# Side-chain replacements in a minibinder against a Sel1 repeat family protein

The target was a Sel1 repeat family protein from Bacteroidota.

Target sequence: MHTVKKMIAFVVSVIIYSCSFAQEGNLLETLPVTKQEFIDSEKKLLATIDWLENTPLDQDESKHKSQYAILIAWLTNSPTVTIAVNSNILTFTKKNSELLIFFMAGWTKYCLENNYSTDTVKGNLAGVQTAIKIYKKAVGLKKDKEMQRLVEIEDKGELEQWVKDRLSKK

Starting binder sequence: MLAGVAGSIPLTDIGRRIQKVLDRVDDGPLEEAVEAVHEEVEDDVPDVDLEPLLSLAVEPLRPQRRARRRRRR

Folding the sequences together gives this model.
């Protein structure tokens, strides 16, 4: 009886994860043209971001590349979401260029989940937090002293202040 | 939000610059279009390598742009 209850709980947990992967069919596949089509595609874009954040980088490289491309194309043509590349923030993308894409994904997710917020501190913070998360768990990324510094800053609870300081630099 | 922040460029501004380049160089090699966009933005973010992003952004736009291109009459 006790062992069967634990097996059932484990099986239910596996099914929940499998259902999350099964939503891959709702990923963004085509670039919208009109403003309304961009708005209507936001749920699929969020699914793309979720898939990118939760799928290991060494799994399905072809699909990673296509999902990177559609995310970037969506952002460069978006009528509603504006994020920015800032050289004072992006100190960590030379050794691991994928981290630029995850920075953009994290900011985009924050914006879409927070009523199209234009708060640049919170947007950059979400982007850096996403990049740190991927760096810490990803296989195949290169060791990077700039990322290690950011991991330590986040561990101290100081990352938002770091973002504020970097945005105020000339 | 604020345009003109040193060391920063919005992705939608990169998108507009891609569209302007594609209007001029139409059917040229992809690498020439990517380089032309890179030259227009590199001074705005000098320490960030945008080439991987631009390579990914330009390629999917070229077939769509060609389909909407107007011919001179």
């Amino acid at each position: 009886m006790h062992t069967v209850k634990k097996m059932i709980a484990f099986v239910v947990s596996v099914i929940i994860y499998s259902c999350s992967f099964a939503q891959e069919g709702n990923l963004l596949e085509t670039l919208p043209v009109t403003k309304q089509e961009f708005i209507d595609s936001e749920k699929k874009l969020l699914a793309t971001i979720d898939w990118l954040e939760n799928t290991p980088l060494d799994q399905d490289e072809s699909k990673h590349k296509s999902q990177y491309a559609i995310l970037i194309a969506w952002l460069t043509n978006s009528p509603t979401v504006t994020i920015a590349v800032n050289s004072n923030i992006l100190t960590f993308t030379k050794k691991n260029s994928e981290l630029l894409i995850f920075f953009m994904a994290g900011w985009t997710k924050y914006c879409l989940e927070n009523n199209y917020s234009t708060d640049t501190v919170k947007g950059n913070l979400a982007g850096v937090q996403t990049a740190i998360k991927i760096y810490k768990k990803a296989v195949g990324l290169k060791k990077d002293k700039e990322m290690q510094r950011l991991v330590e800053i986040e561990d101290k609870g100081e990352l938002e202040q770091w973002v504020k300081d970097r945005l105020s630099k000339k | 939000m604020l345009a003109g922040v040193a060391g920063s460029i919005p992705l939608t501004d990169i998108g507009r610059r891609i569209q302007k380049v594609l209007d001029r160089v139409d059917d040229g090699p992809l690498e020439e279009a990517v380089e032309a966009v890179h030259e227009e933005v590199e001074d705005d973010v000098p320490d960030v390598d945008l080439e991987p992003l631009l390579s990914l952004a330009v390629e999917p736009l070229r077939p769509q742009r060609r389909a909407r291109r107007r011919r001179r009459r």

All structures and outcomes here were computed rather than measured, and real binding may differ.

1. The replacement T12->R, in the binder's first helix, left predicted binding essentially unchanged. Threonine had only grazed target L75, T76, S78, V81 and T82. The longer arginine formed hydrogen bonds to T82 and to the backbone of S78 and V81. These may have done little more than replace bonds to water, and the starting design remained the baseline.

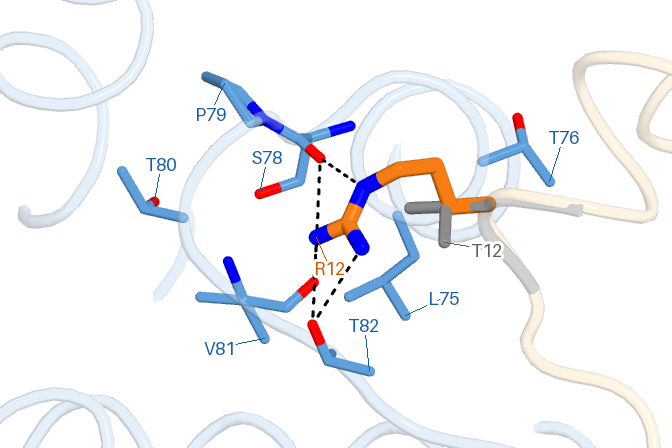
Binder T12->R beside target S78, V81 and T82, with the old side chain in gray, the new one in orange and target residues in blue. Here and below, any dashes link polar atoms that lie close in one sampled model; the discussion ignores those that don't recur across predictions.

2. With L11->N + G15->L + Q64->W, predicted affinity fell. In the baseline, L11 of helix 1 rested against target L75, T76, I83 and M104, with a main-chain hydrogen bond to I83. Binder G15 lay lightly against target T76, and Q64, in helix 3, against target L31, P32 and V33. The candidate could not be placed reliably and was dropped. A polar asparagine in a largely hydrophobic site was a plausible cause, although the bulk added elsewhere may also have mattered.

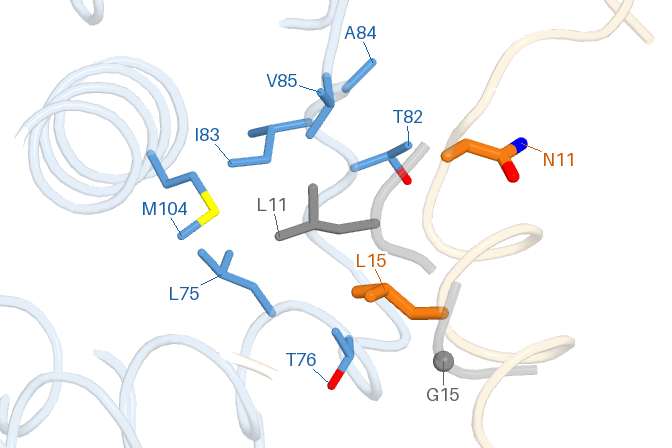
Binder L11->N + G15->L overlaid on the baseline pose, near target L75, T76, I83 and M104.

3. G7->L + A57->T + L61->Q was predicted to weaken binding greatly. G7, in the binder's opening loop, had used its backbone to hydrogen-bond with target S87. In helix 3, A57 had brushed target I72, and L61 target L31 and N77. No dependable pose emerged, so a stiffer loop, crowding at position 57 and lost hydrophobic surface at 61 all remained possible explanations.

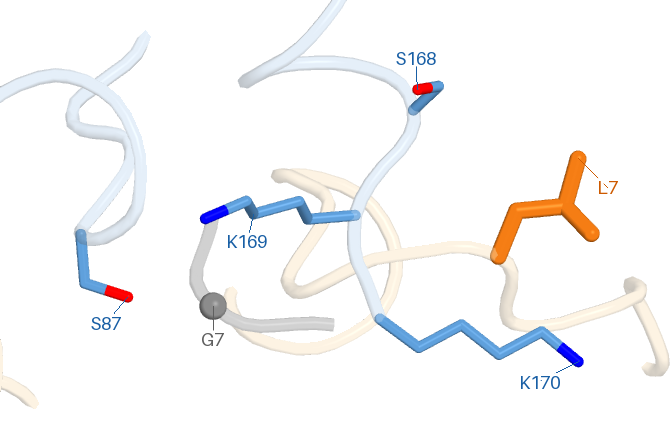
Binder G7->L overlaid on the baseline pose, near target S87, K169 and K170.

4. Predicted affinity rose with L11->F. Phenylalanine kept the leucine's contacts with target L75, T76, I83 and M104, preserved the main-chain bond to I83, and also reached I72, suggesting that the ring filled this hydrophobic site more fully. Elsewhere, binder G7 lost its bonds to target S87, and binder S8 exchanged packing against target N86 for a hydrogen bond. Binder L61 settled against target A73, while binder Q64 bonded to the backbone of target P32. This candidate became the baseline.

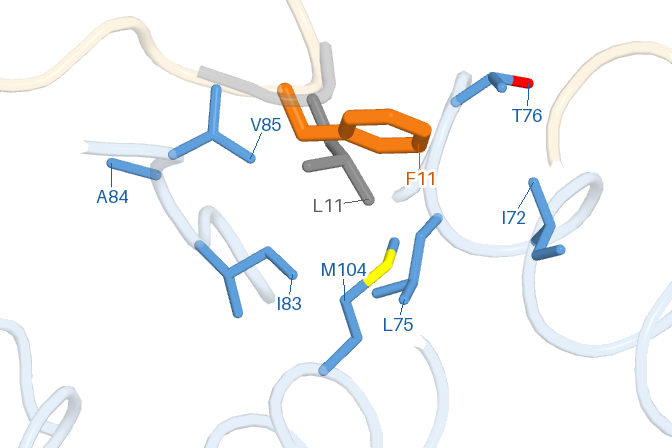
Binder L11->F among target I72, L75, T76, I83 and M104.

5. A57->G sharply reduced predicted binding. In the new baseline, this helix 3 alanine sat against target I72 and A73; with glycine, the binder's position became uncertain. The removal of a methyl group was the only change. It probably cost both a close fit and some helical stability, since glycine allows the backbone much more freedom than alanine does.

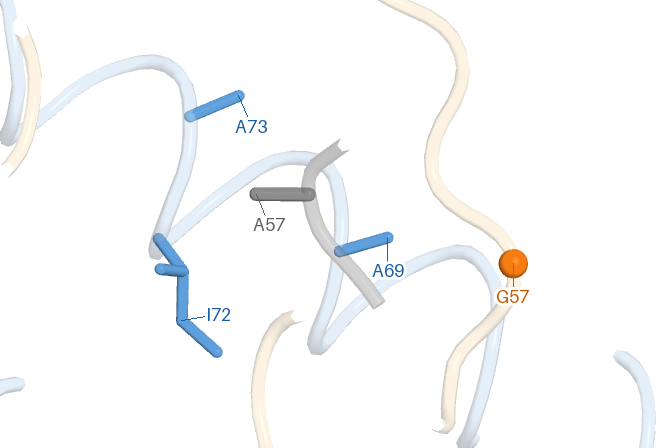
Binder A57->G overlaid on the baseline pose, facing target A69, I72 and A73.

6. For I9->F + V45->A + Q64->R, predicted affinity was much lower. Binder position 9 kept its main-chain hydrogen bond to target V85 despite the larger side chain. Binder V45, in a loop, had leaned on target V85 and S87, but alanine made no lasting contact. At position 64, packing against target L31 and the bond to P32 gave way to glancing contact with L31 and V33. Either loss could have contributed.

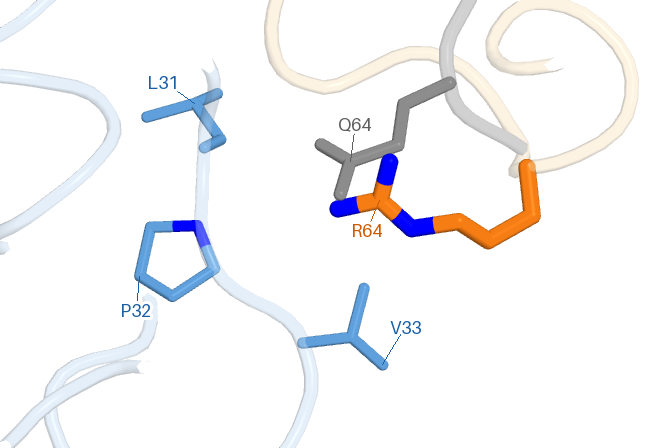
Binder Q64->R beside target L31, P32 and V33.

7. Predicted affinity fell steeply with G7->N + I9->Y + Q64->Y. Binder position 7, previously in faint contact with target V85 and N86, now bonded to the backbone of target K170, and Y9 retained the main-chain bond to V85. Binder Y64 traded target L31 and P32 for V33 and N77, and binder R71 also came to rest on V33. These contacts did not explain so large a decline.

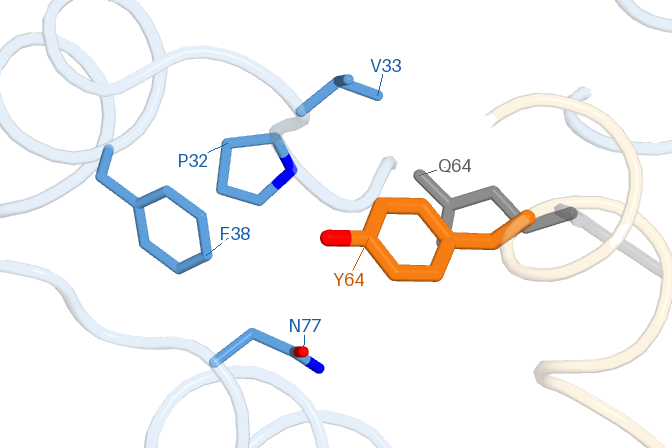
Binder Q64->Y near target P32, V33, F38 and N77, with the old binder overlaid on the new pose.

8. P60->Y made no appreciable difference to predicted affinity. The helix 3 proline had contacted target A73, whereas tyrosine spread across L31, A69, I70 and A73. Binder S8 gained packing against target N86, but binder Q64 lost its bond to target P32. The gains and the loss may have offset each other, and the baseline kept its proline.

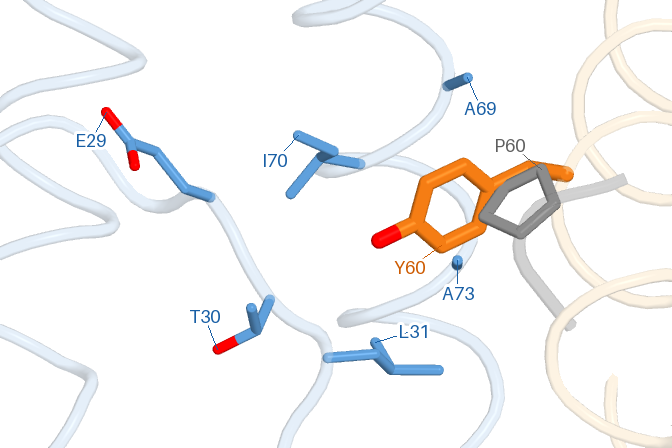
Binder P60->Y beside target L31, A69, I70 and A73.

9. T12->R, now in the baseline carrying F11, again left predicted binding about the same. The threonine's light contacts were replaced by hydrogen bonds to target T82 and the backbone of S78, while binder F11 lost its packing against target I72. In neither background did extra polar bonds to this target loop bring a clear benefit, and the arginine was not retained.

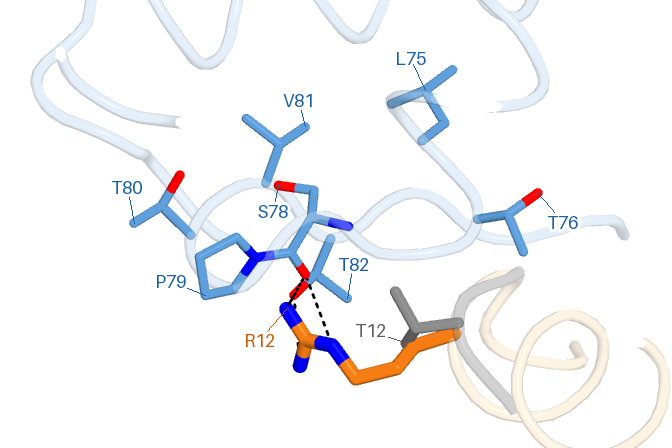
Binder T12->R alongside target T76, S78, V81 and T82.

10. The combination G7->T + T12->L + L61->D gave far lower predicted affinity. Binder G7 and T12 had only skimmed the target, near N86 and T82 respectively, while binder L61 had lain against target A73. The candidate had no trustworthy pose. A charged aspartate would be a poor partner for that alanine's methyl group, but its effect could not be separated from those of the other replacements.

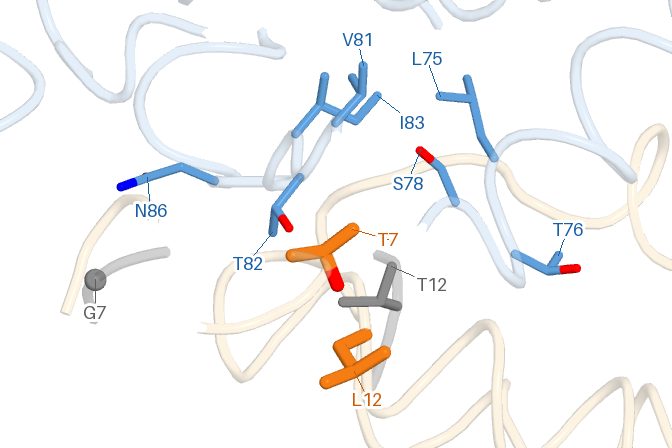
Binder G7->T + T12->L overlaid on the baseline pose, near target T76, S78, T82 and N86.

11. F11->R + L50->K + Q64->R was predicted to weaken binding severely. Each replacement put a positive charge beside nonpolar target residues: binder F11 had occupied the site around I72, I83 and M104, binder L50 had grazed V85 and L100, and binder Q64 had rested on L31. No reliable complex was obtained. Stripping water from a charged group is costly, which made the arginine at position 11 a likely contributor.

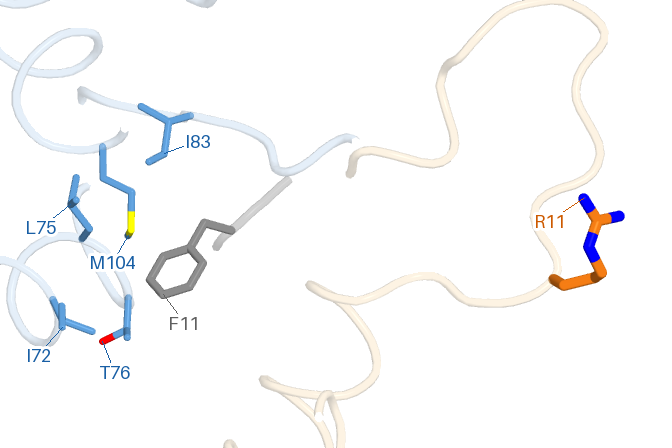
Binder F11->R overlaid on the baseline pose, among target I72, L75, I83 and M104.

12. Predicted binding was greatly reduced by F11->R + L56->E + L61->V. Besides losing the ring at position 11, the binder acquired a charge in helix 3, where L56 had met target Y68 and A69. Valine, shorter and less suited to a helix than leucine, took the place facing target A73. The new contacts could not be established, but the result was consistent with damage to the hydrophobic faces of both helices.

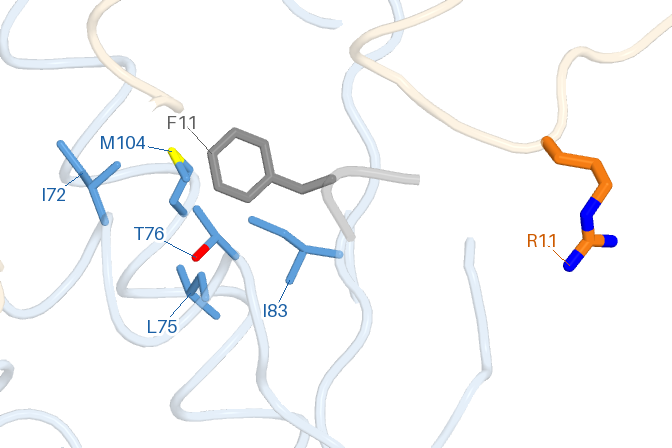
Binder F11->R superimposed on the baseline pose, with target I72, L75, T76, I83 and M104.

13. With R16->L + L53->R + L61->Q, predicted affinity dropped far below the baseline. Binder R16 had made only marginal contact with target T76. By contrast, L53 of helix 3 had nestled among target I72, L100 and I101, and binder L61 had covered target A73. The candidate's placement was uncertain. Arginine in the aliphatic surroundings of position 53 seemed the clearest mismatch, though it was not tested alone.

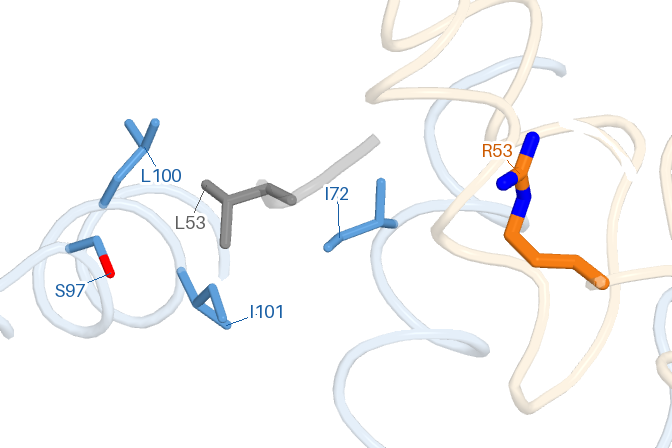
Binder L53->R overlaid on the baseline pose, facing target I72, S97, L100 and I101.

14. On its own, V45->A lowered predicted affinity by a wide margin. As in candidate 6, the shortened side chain gave up target V85 and S87 and found no stable substitute. Binder Q64 also lost its bond to target P32. This replacement could therefore have accounted for much of that earlier decline, and the valine's branched side chain appeared to help fasten the binder's loop to the target.

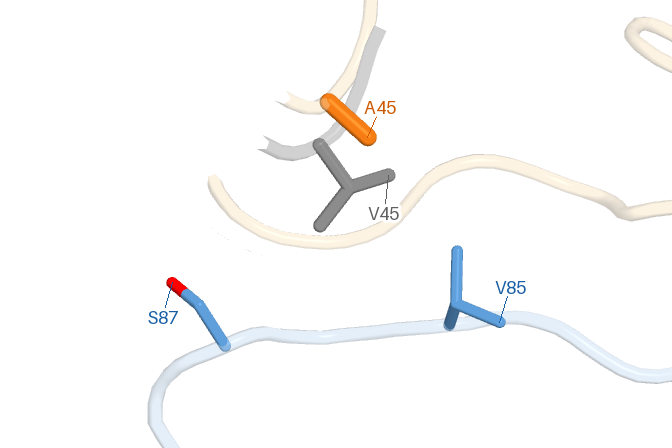
Binder V45->A beside target V85 and S87.

15. S8->I + F11->N + V45->M caused a large fall in predicted affinity. The binder lost the serine that had bonded to target N86, the ring that had lain between target I72, I83 and their neighbors, and the valine that had met target V85 and S87. Without a credible pose, and with a polar residue at position 11, the candidate could not show whether methionine was an adequate stand-in for valine.

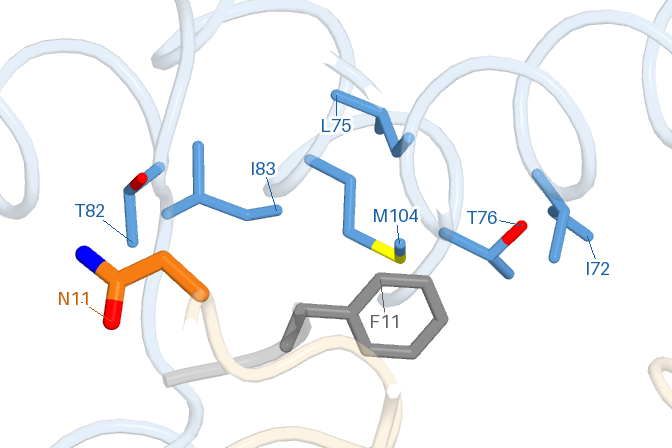
Binder F11->N overlaid on the baseline pose, among target I72, L75, I83 and M104.

16. Predicted affinity was far lower for F11->A + I14->M + V48->L. Binder I14 had lightly touched target V85, and the loop residue V48 had sat against target S87 and L90. All the new side chains were nonpolar, yet the binder could not be positioned with confidence. Size and shape probably mattered as well as polarity, since alanine would leave most of the phenylalanine's site empty, although the other replacements may have shared responsibility.

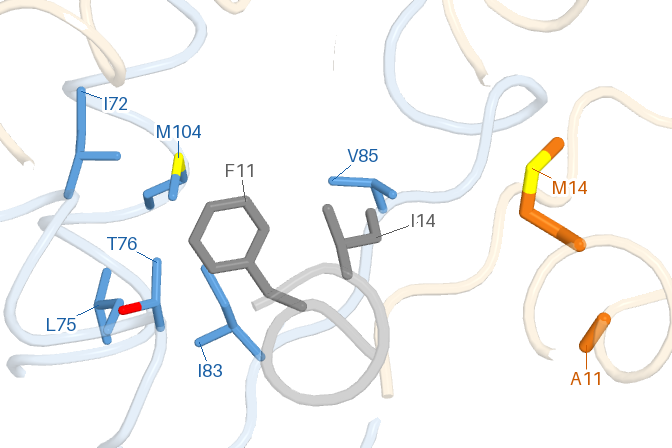
Binder F11->A + I14->M overlaid on the baseline pose, near target I72, I83, V85 and M104.

17. A6->D + Q19->N + Q64->F was predicted to strengthen binding. In the opening loop, position 6 exchanged contact with target K170 for packing against L167 and a backbone hydrogen bond to N86. In helix 1, N19 bonded to target N77, which glutamine had only brushed. F64 gave up the glutamine's hydrogen bond but lay across target L31, P32, V33, F38 and N77, a mostly nonpolar patch suited to a phenyl ring. Further along helix 3, A67 met target V33, and R71 met V33 and T34. No single replacement could be credited, and all three entered the baseline.

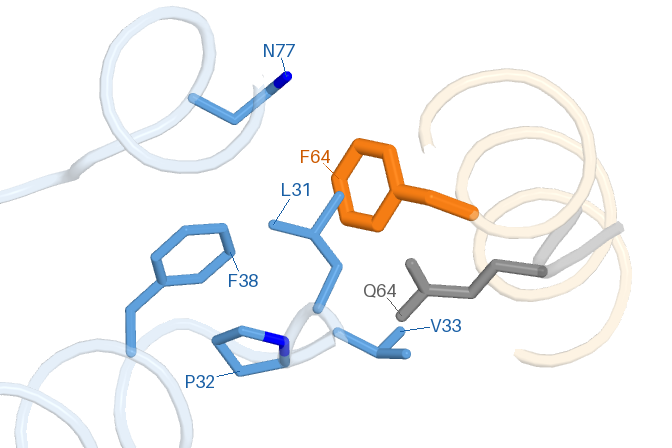
Binder Q64->F beside target L31, P32, V33, F38 and N77.

18. F11->Y + L53->R + F64->R reduced predicted binding drastically. Tyrosine added a hydroxyl at the site lined by target I72, L75, I83 and M104. Arginines replaced both the leucine among target I72, L100, I101 and M104 and the ring over target V33 and F38. No convincing pose remained, plausibly because polar groups had entered all these nonpolar sites together. Whether tyrosine alone would have been tolerated stayed unknown.

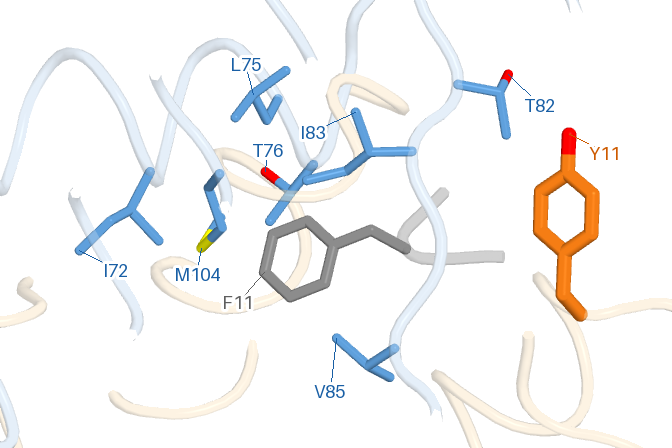
Binder F11->Y overlaid on the baseline pose, among target I72, L75, I83 and M104.

The best design overall was candidate 17, carrying A6->D + L11->F + Q19->N + Q64->F. Its predicted affinity was far higher than that of the starting binder, and its interface was modelled with confidence.

Final binder sequence: MLAGVDGSIPFTDIGRRINKVLDRVDDGPLEEAVEAVHEEVEDDVPDVDLEPLLSLAVEPLRPFRRARRRRRR

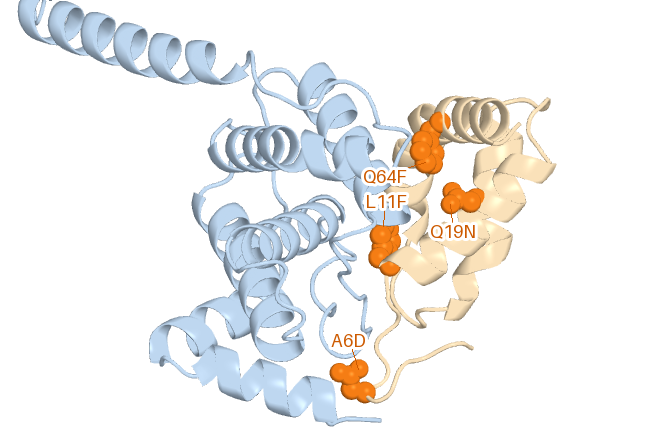
The whole final complex, with the target in pale blue, the binder in pale orange and the side chains that differ from the start as orange spheres.

The predictions favored a binder that covered the target's nonpolar surface with closely fitting side chains. The firmest evidence came from single replacements: phenylalanine over leucine at binder position 11, against target I72, L75, T76, I83 and M104; valine over alanine at 45, against target V85 and S87; and alanine over glycine at 57, against target I72. Binder V48, L53, L56 and L61 extended this hydrophobic face, though they were changed only in combinations. Phenylalanine at 64, over the target patch around V33 and F38, was favored together with D6 and N19, which bonded to target N86 and N77. Main-chain hydrogen bonds from binder positions 9 and 11 to target V85 and I83 were present in both the starting and final designs.

The predictions argued against trimming binder V45 or A57, and against combinations that put charged or polar residues at 11, 53, 56 or 61, or arginine at 64. Added contact was not sufficient in itself, as arginine at 12 and tyrosine at 60 showed. The preferred pattern was an aromatic anchor at 11, a branched nonpolar residue at 45 and an unbroken hydrophobic face along helix 3.